Recognition of a YlxR domain-containing protein by a helical minibinder

The starting design is a 90-residue helical minibinder with no well-defined position on its target, a YlxR domain-containing protein from Chloroflexota. The target sequence may represent just one domain of that protein.

Target sequence: MPRSSHTPERTCIACGRKLPKRELLRIVRTPEGQIAPDLTGKTAGRGAYLCSSPECWQKGIYRGGLERGLKASLSAQEQKLLLDFYQEQAKMNVAVEG

Starting design: HHHHQEELERELRRLRYLMRQLMRRIRRKQRELRALEAADAAAAAGGADGDARAARERRQRIVMLKFFLEALFQILKRLYRKYLRVRRQQ

This is the structural model for those sequences.
């Protein structure tokens, strides 16, 4: 029973650190080919994980990290939407986690 | 002991402010989505220049905005649940 609270670990695609899944943000490529953030962790599709560091999100979006993990190109529009989402979530996660 | 009540009131004010800010952002993205959907409908009716590439990019942006809005609604639900938890301690 003591391991019931253990969260599986995933690797941040940008920095390579292994962290509990709850500390990472999942980006998913759905079977229909859509690229989107996944706060539930349960959206069907290939996932890639980023830690909350701004540097890791910059690398994931613009230096090939997400493209490598999702096996898909990111358009400029997808890059902008993902960055906008990260910035809004970072503001709100501080308040929600409090 | 009165510090605890003051802290709860401050946290409730902060949560309300963040929910209001998030709602404004959701409304802005909903307006953007409605504008894109209206442009897509106008193109289908044959009233706009038919650049097939532009139409594909518009439809892709529509889908991305829908996913983005769902994620923002999930954040709002989490904020509201926290607001209720803090209010119950009052």
């Amino acid at each position: 029973m003591p391991r019931s609270s253990h969260t599986p670990e995933r690797t941040c695609i940008a920095c390579g650190r292994k962290l509990p899944k709850r500390e990472l943000l999942r980006i998913v490529r759905t079977p229909e080919g859509q690229i989107a953030p996944d706060l539930t962790g349960k959206t069907a599709g290939r996932g890639a994980y980023l830690c909350s560091s701004p540097e890791c999100w910059q690398k994931g979006i613009y230096r090939g990290g997400l493209e490598r993990g999702l096996k898909a190109s990111l358009s400029a529009q997808e890059q902008k939407l993902l960055l906008d989402f990260y910035q809004e979530q970072a503001k709100m996660n501080v308040a929600v986690e409090g | 002991h009165h510090h605890h009540q003051e802290e709860l009131e401050r946290e409730l004010r902060r949560l309300r402010y963040l929910m209001r800010q998030l709602m404004r952002r959701i409304r802005r993205k909903q307006r953007e989505l409605r504008a894109l959907e209206a442009a897509d409908a106008a193109a289908a009716a044959g009233g706009a220049d038919g650049d097939a590439r532009a139409a594909r990019e518009r439809r892709q942006r529509i889908v991305m905005l829908k996913f983005f809005l769902e994620a923002l609604f999930q954040i709002l639900k989490r904020l509201y649940r926290k607001y209720l938890r803090v209010r119950r301690q009052q």

All structures and outcomes described here come from computation, and none has been checked at the bench. Each candidate is made from the working design, the best so far, and compared with it. Residues belong to the binder unless identified as the target's.

The first candidate carries R61→L and M64→F, both in the second helix, and is predicted to be beneficial. The binder now takes up a defined position. L61 rests against target L81, while F64 reaches both the target strand at I35, A36 and P37 and the target helix at L81 and L82. This nonpolar patch plausibly suits an aromatic ring and the removal of a charge, though the two contributions cannot be separated. Both replacements enter the working design.

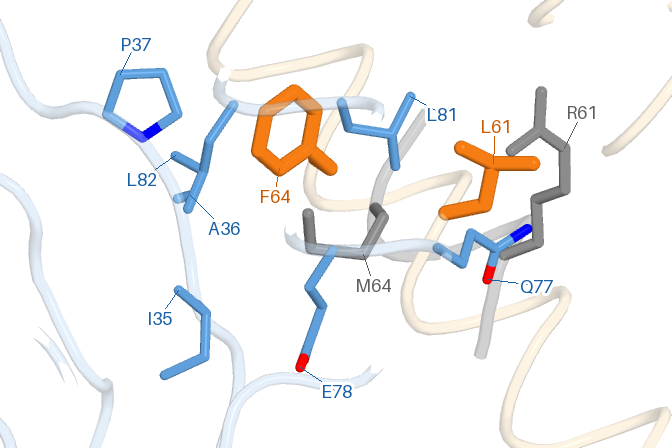
R61→L and M64→F near target I35, A36, P37, L81 and L82, with old side chains gray, new ones orange and target residues blue. Dashes in these pictures mark polar contacts in a single prediction; the text goes by what most predictions agree on, which may be fewer bonds.

In the first helix, R14→Q and L22→M together are predicted to be neutral. R14 only grazes target A95 and G98, and glutamine makes no lasting contact. Methionine lies against target M92 just as leucine does, so little changes at the interface. Neither replacement is kept.

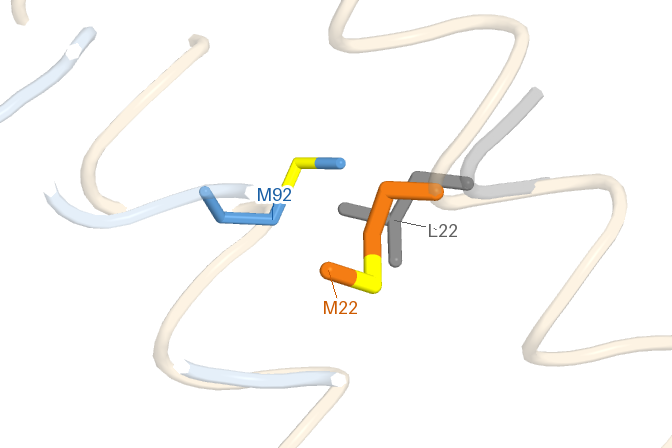
L22→M beside target M92.

The candidate with L22→E and V63→L is inferior by the score. In the working design, L22 meets target M92 and V63 meets target Q34; the candidate has no reliable placement. A carboxylate is a poor partner for methionine, which may explain the loss, but the larger residue at 63 could also contribute.

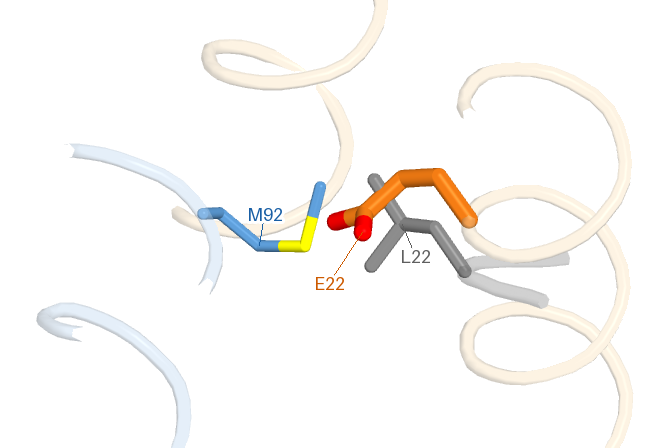
L22→E beside target M92.

Combining L18→A with A71→P is predicted to be deleterious. L18 ordinarily touches target A95, and A71 sits against target L39 and F85, but the arrangement now becomes uncertain. Proline lacks the amide hydrogen that a regular helix needs and may distort the second helix at the interface. Alanine also offers less surface at 18.

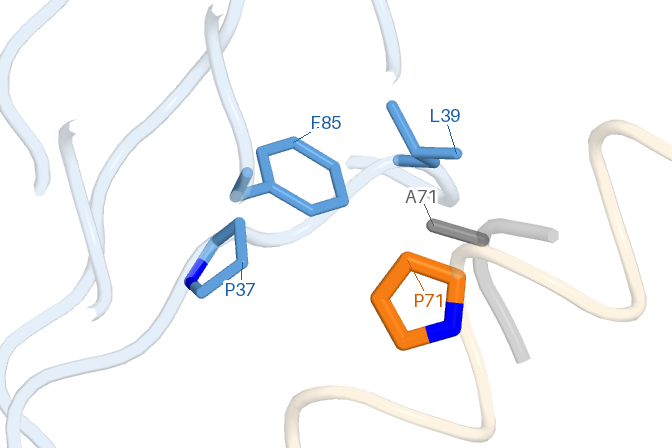
A71→P near target P37, L39 and F85.

With R14→F and F68→L, the design is far inferior by the score and loses its defined position. R14 has only a glancing contact, whereas F68 lies along the target helix over D84, F85 and E88. Removing a broad ring from beside target F85 is the likelier cause, although it is not tested alone.

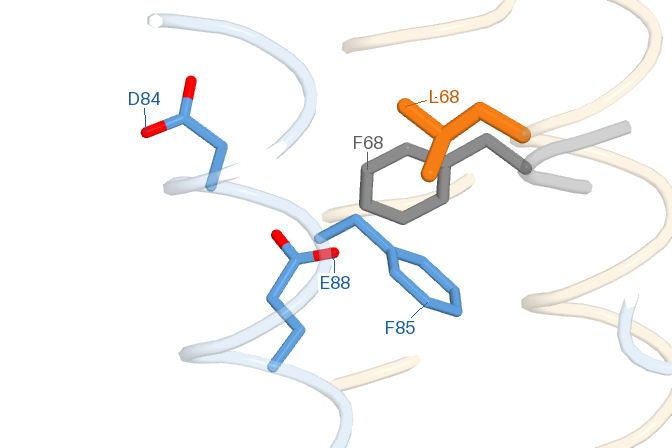
F68→L near target D84, F85 and E88.

The pair E57→Q and F67→R is predicted to be deleterious. E57 merely brushes target Q77, while F67 covers target A36 and T43. Arginine would bring a charge to these small, uncharged side chains, a plausible mismatch, but the candidate is placed too uncertainly to show new contacts.

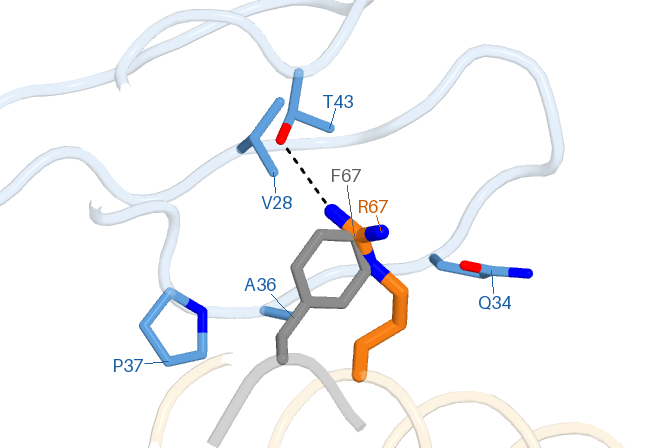
F67→R near target A36, P37 and T43.

A candidate bearing E11→A, R14→L and F64→V is predicted to be strongly deleterious, and no settled complex emerges. E11 and R14 only skim the target's C-terminal end. F64, by contrast, spans the patch between the target's strand and helix. Valine is probably too short to do the same, and its β-branching is less suited to a helix.

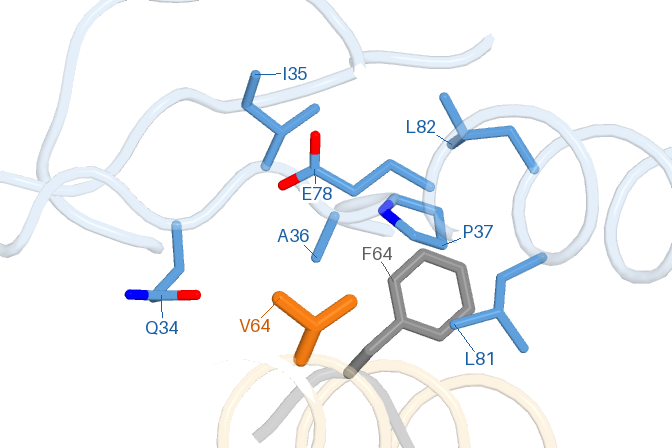
F64→V near target I35, A36, P37, L81 and L82.

The replacements L18→E and F64→L leave the score about level. E18 still touches target A95. L64 keeps target A36 and L81 and adds target E78, but gives up target I35, P37 and L82. Its neighbours adjust: L65 and F68 take over from L61 at target L81, L72 reaches target E88, and F67 leaves target T43. This repacking may compensate for the missing ring. The working design retains L18 and F64.

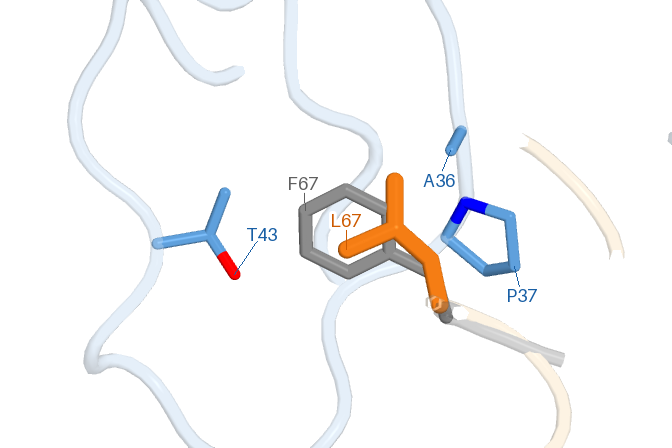
F64→L near target A36, P37, E78, L81 and L82.

Introducing Q60→I and F67→M gives a candidate that is inferior by the score, with no dependable placement. Q60 has only marginal contact with target Q34, so suspicion falls on position 67, where flexible methionine may cover target A36 and T43 less well than a flat ring. An effect of isoleucine cannot be excluded.

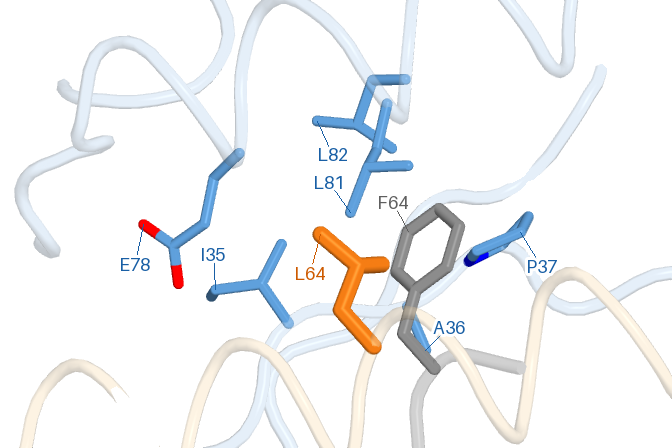

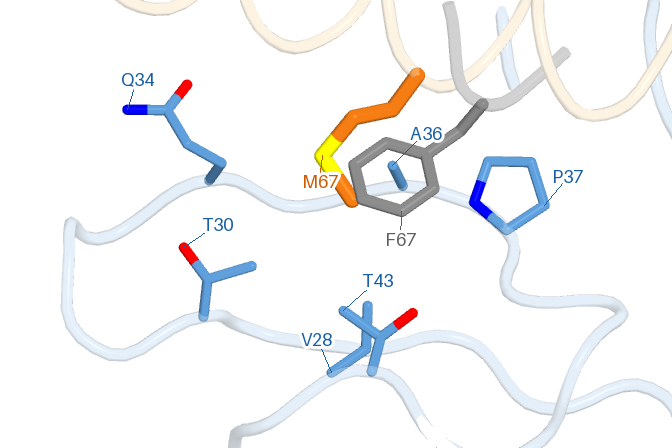

F67→M near target Q34, A36, P37 and T43.

The combination R25→Q, E57→R and L61→W is predicted to be deleterious and leaves the complex ill defined. Glutamine cannot reproduce the salt bridge from R25 to target E88, though it removes a positive charge from near target K91. Tryptophan may be too bulky where L61 meets target L81, and the charge at 57 is reversed beside target Q77. Any of these could be responsible.

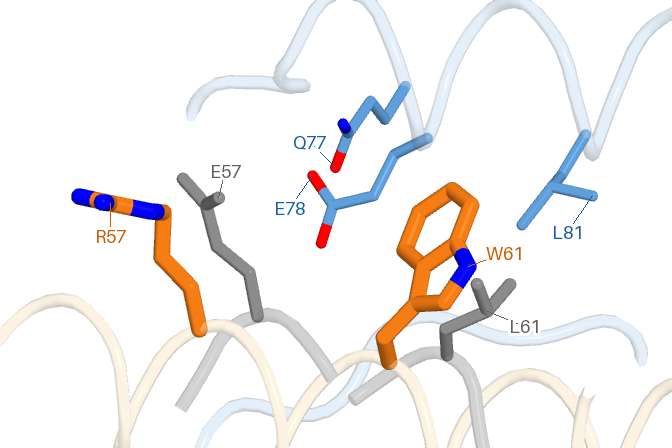
L61→W and E57→R near target Q77, E78 and L81.

The candidate containing L18→W, F64→Y and R78→H is inferior by the score. The original residues contact, respectively, target A95, the target's nonpolar patch around A36 and L81, and target V96. With all of these sites altered and no trustworthy structure for the result, the contacts do not identify a cause.

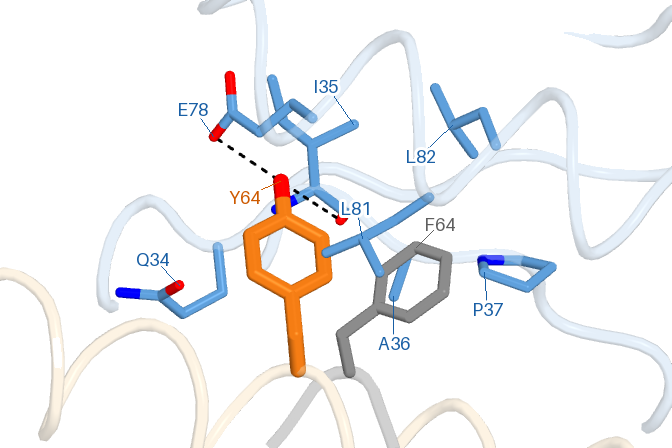
F64→Y near target I35, A36, P37, L81 and L82.

Together, V63→I and I75→G are predicted to be strongly beneficial. I63 preserves the contact with target Q34. I75 presses against target Q89 and M92, whereas G75 scarcely reaches the latter. Elsewhere, F67 gains target P37, L72 gains target E88, and R78 takes the place of L22 against target M92. Glycine usually destabilizes a helix, but removing bulk here may let the second helix settle more closely on the target. Neither replacement is tested alone, and both are carried forward.

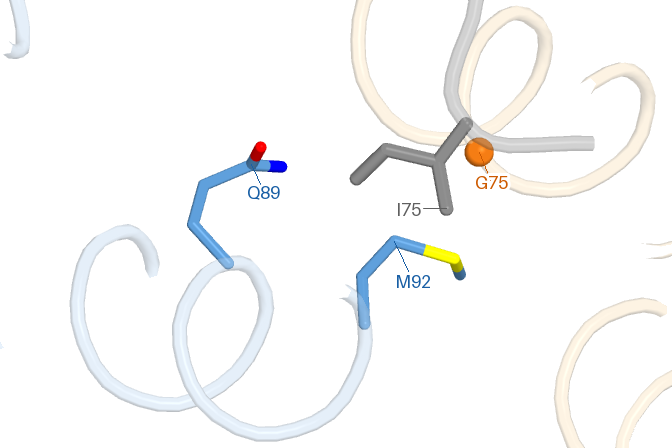
I75→G beside target Q89 and M92.

The next candidate, with R25→E and L69→I, is superior by the score. The local contacts do not explain this: E25 trades a salt bridge with target E88 for a close approach of like charges, and neither residue at 69 steadily touches the target. The benefit may be indirect, since F68 now meets target L81 and K82 forms a hydrogen bond to the backbone of target A95. This becomes the working design.

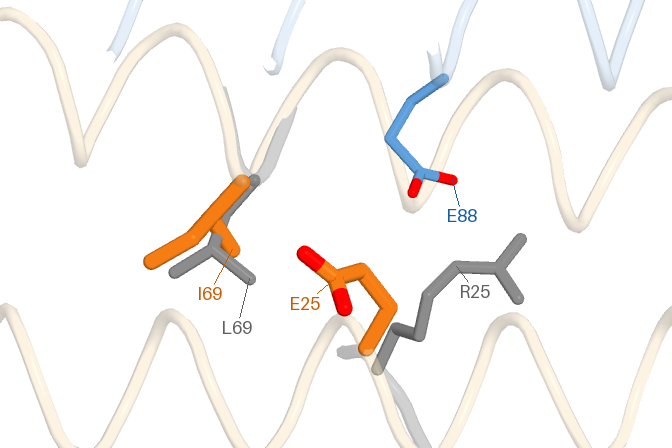
R25→E and L69→I, shown with target E88.

Pairing F67→Q with Q89→M is predicted to be deleterious. F67 covers target A36, P37 and T43; glutamine instead lies against target P37 and D38 and hydrogen-bonds to the backbone of target L39. Binder position 89 stays out of contact. Among other shifts, Q60 bonds to the backbone of target I35, but K29 loses its salt bridge to target D84 and F68 leaves target L81. The gains apparently fail to offset the losses.

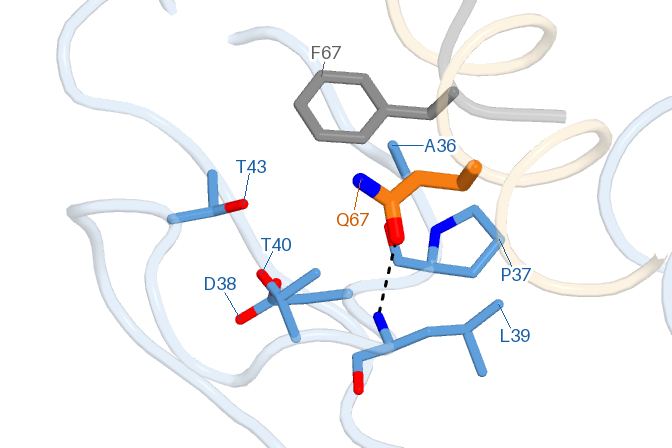
F67→Q near target A36, P37, D38, L39 and T43.

When Q60→T, F67→Q and L72→Y are made together, the result is superior by the score. Position 60 exchanges a hydrogen bond to the backbone of target G33 for contact with target Q77. Q67 again bonds to the backbone of target L39, now resting on target P37 and F85. Y72 forms a hydrogen bond to target E88, which leucine could only touch, and the backbone of E57 bonds to target Q77. Since Q67 also occurs in the preceding candidate, its value seems to depend on its companions, or they outweigh its cost. All three replacements are adopted.

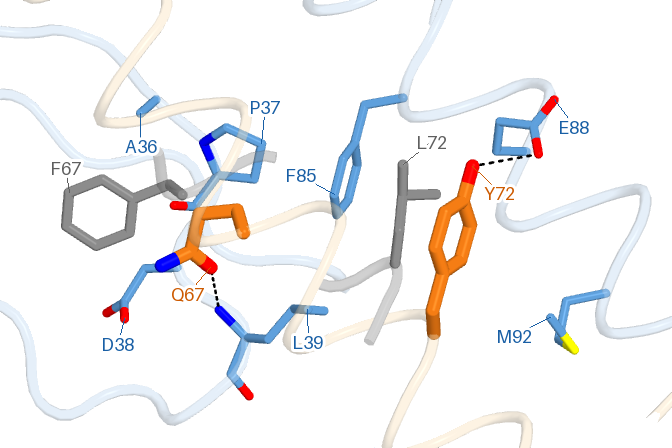
F67→Q and L72→Y near target P37, L39, F85 and E88.

The replacements R56→E and I63→W are predicted to be deleterious. Position 56 loses a faint contact with target Q34. I63 lies on target Q34 and A36, whereas tryptophan extends across target T30, A36 and T43 and bonds to the backbone of target P37. These added contacts do not explain the decline, though accommodating so large a ring may carry a cost.

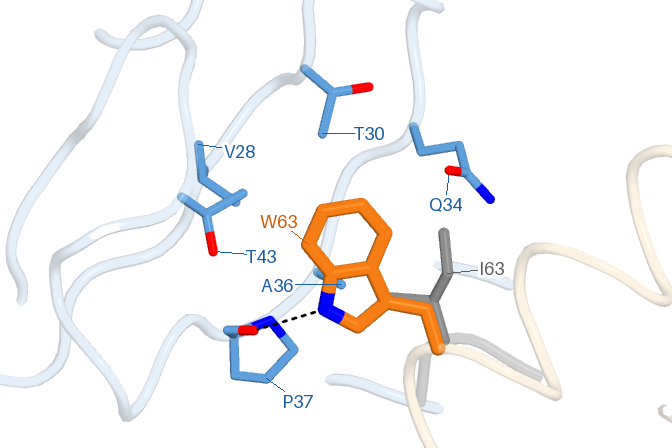
I63→W near target T30, Q34, A36, P37 and T43.

A candidate with D51→K in the loop and A54→E in the second helix is predicted to be neutral. Neither position engages the target before or after, which is consistent with their tolerance of altered charge. Q67 picks up a contact with target D38, but the working design stays as it is.

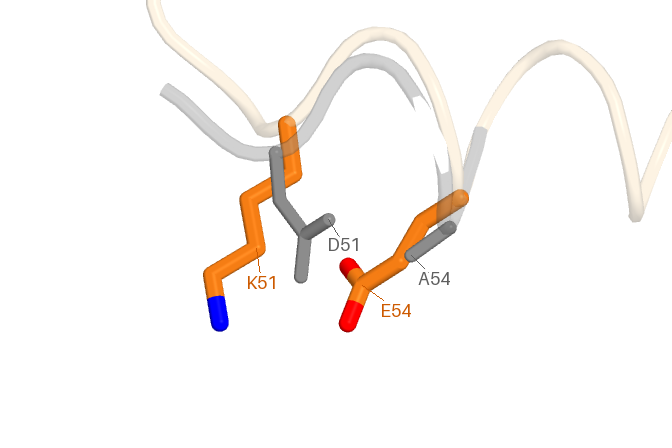
D51→K and A54→E, with no target residue near enough to be drawn.

With R59→A and F64→Y, the score is essentially unchanged. Position 59 remains at the fringe of target Q34. Tyrosine retains the ring's contacts with target A36, P37, L81 and L82, and also touches target I35 and bonds to its backbone. The new bond may only repay the cost of removing water from the hydroxyl. This tolerance suggests that the earlier loss with Y64 arose from its companion replacements or its different background. Neither replacement is kept.

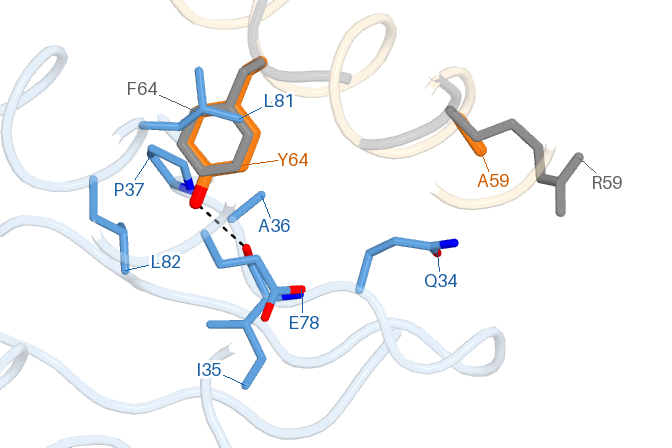
F64→Y and R59→A near target Q34, I35, A36, P37, L81 and L82.

The best design overall is the working design completed by Q60→T, F67→Q and L72→Y, which also carries R25→E, R61→L, V63→I, M64→F, L69→I and I75→G. It is far superior to the start by the score, and its interface is predicted with confidence.

Final design: HHHHQEELERELRRLRYLMRQLMREIRRKQRELRALEAADAAAAAGGADGDARAARERRTLIIFLKQFIEAYFQGLKRLYRKYLRVRRQQ

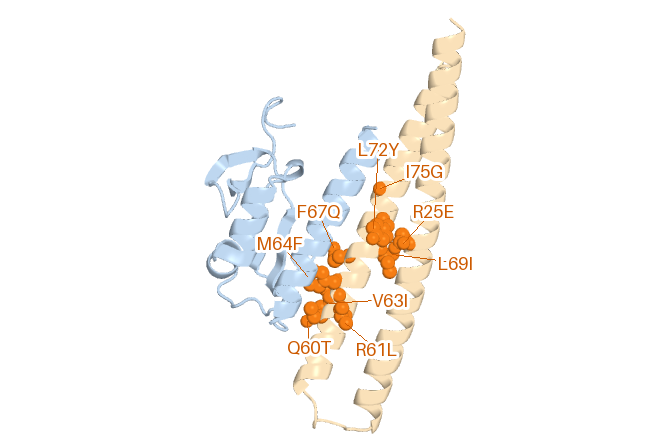
The final complex, with the target pale blue, the binder pale orange and side chains that differ from the start as orange spheres.

The predictions favor a binder that lays one helix against both the target strand at Q34 to P37 and the target's helical stretch from Q77 to E97. The core is nonpolar. Position 64 suits a sizeable side chain reaching target A36 and L81: phenylalanine serves, with leucine and tyrosine tolerated. Around it, L61 meets target L81, I63 meets the target strand, and aromatic F68 and small A71 meet target F85. Glycine at 75, near target M92, is favored in combination with I63.

Polar contacts surround this core. Q67 bonds to the backbone of target L39 and Y72 to target E88, an arrangement favored together with T60; in the other backgrounds tried, designs retaining F67 fare better. R78 bonds to target N93, K82 and R14 bond to the backbone near the target's C terminus, and L18 and L22 add packing from the first helix. The predictions argue against proline at 71, valine at 64, leucine at 68, tryptophan at 61 or 63, glutamate at 22 and arginine at 67, although each was tried only alongside other replacements.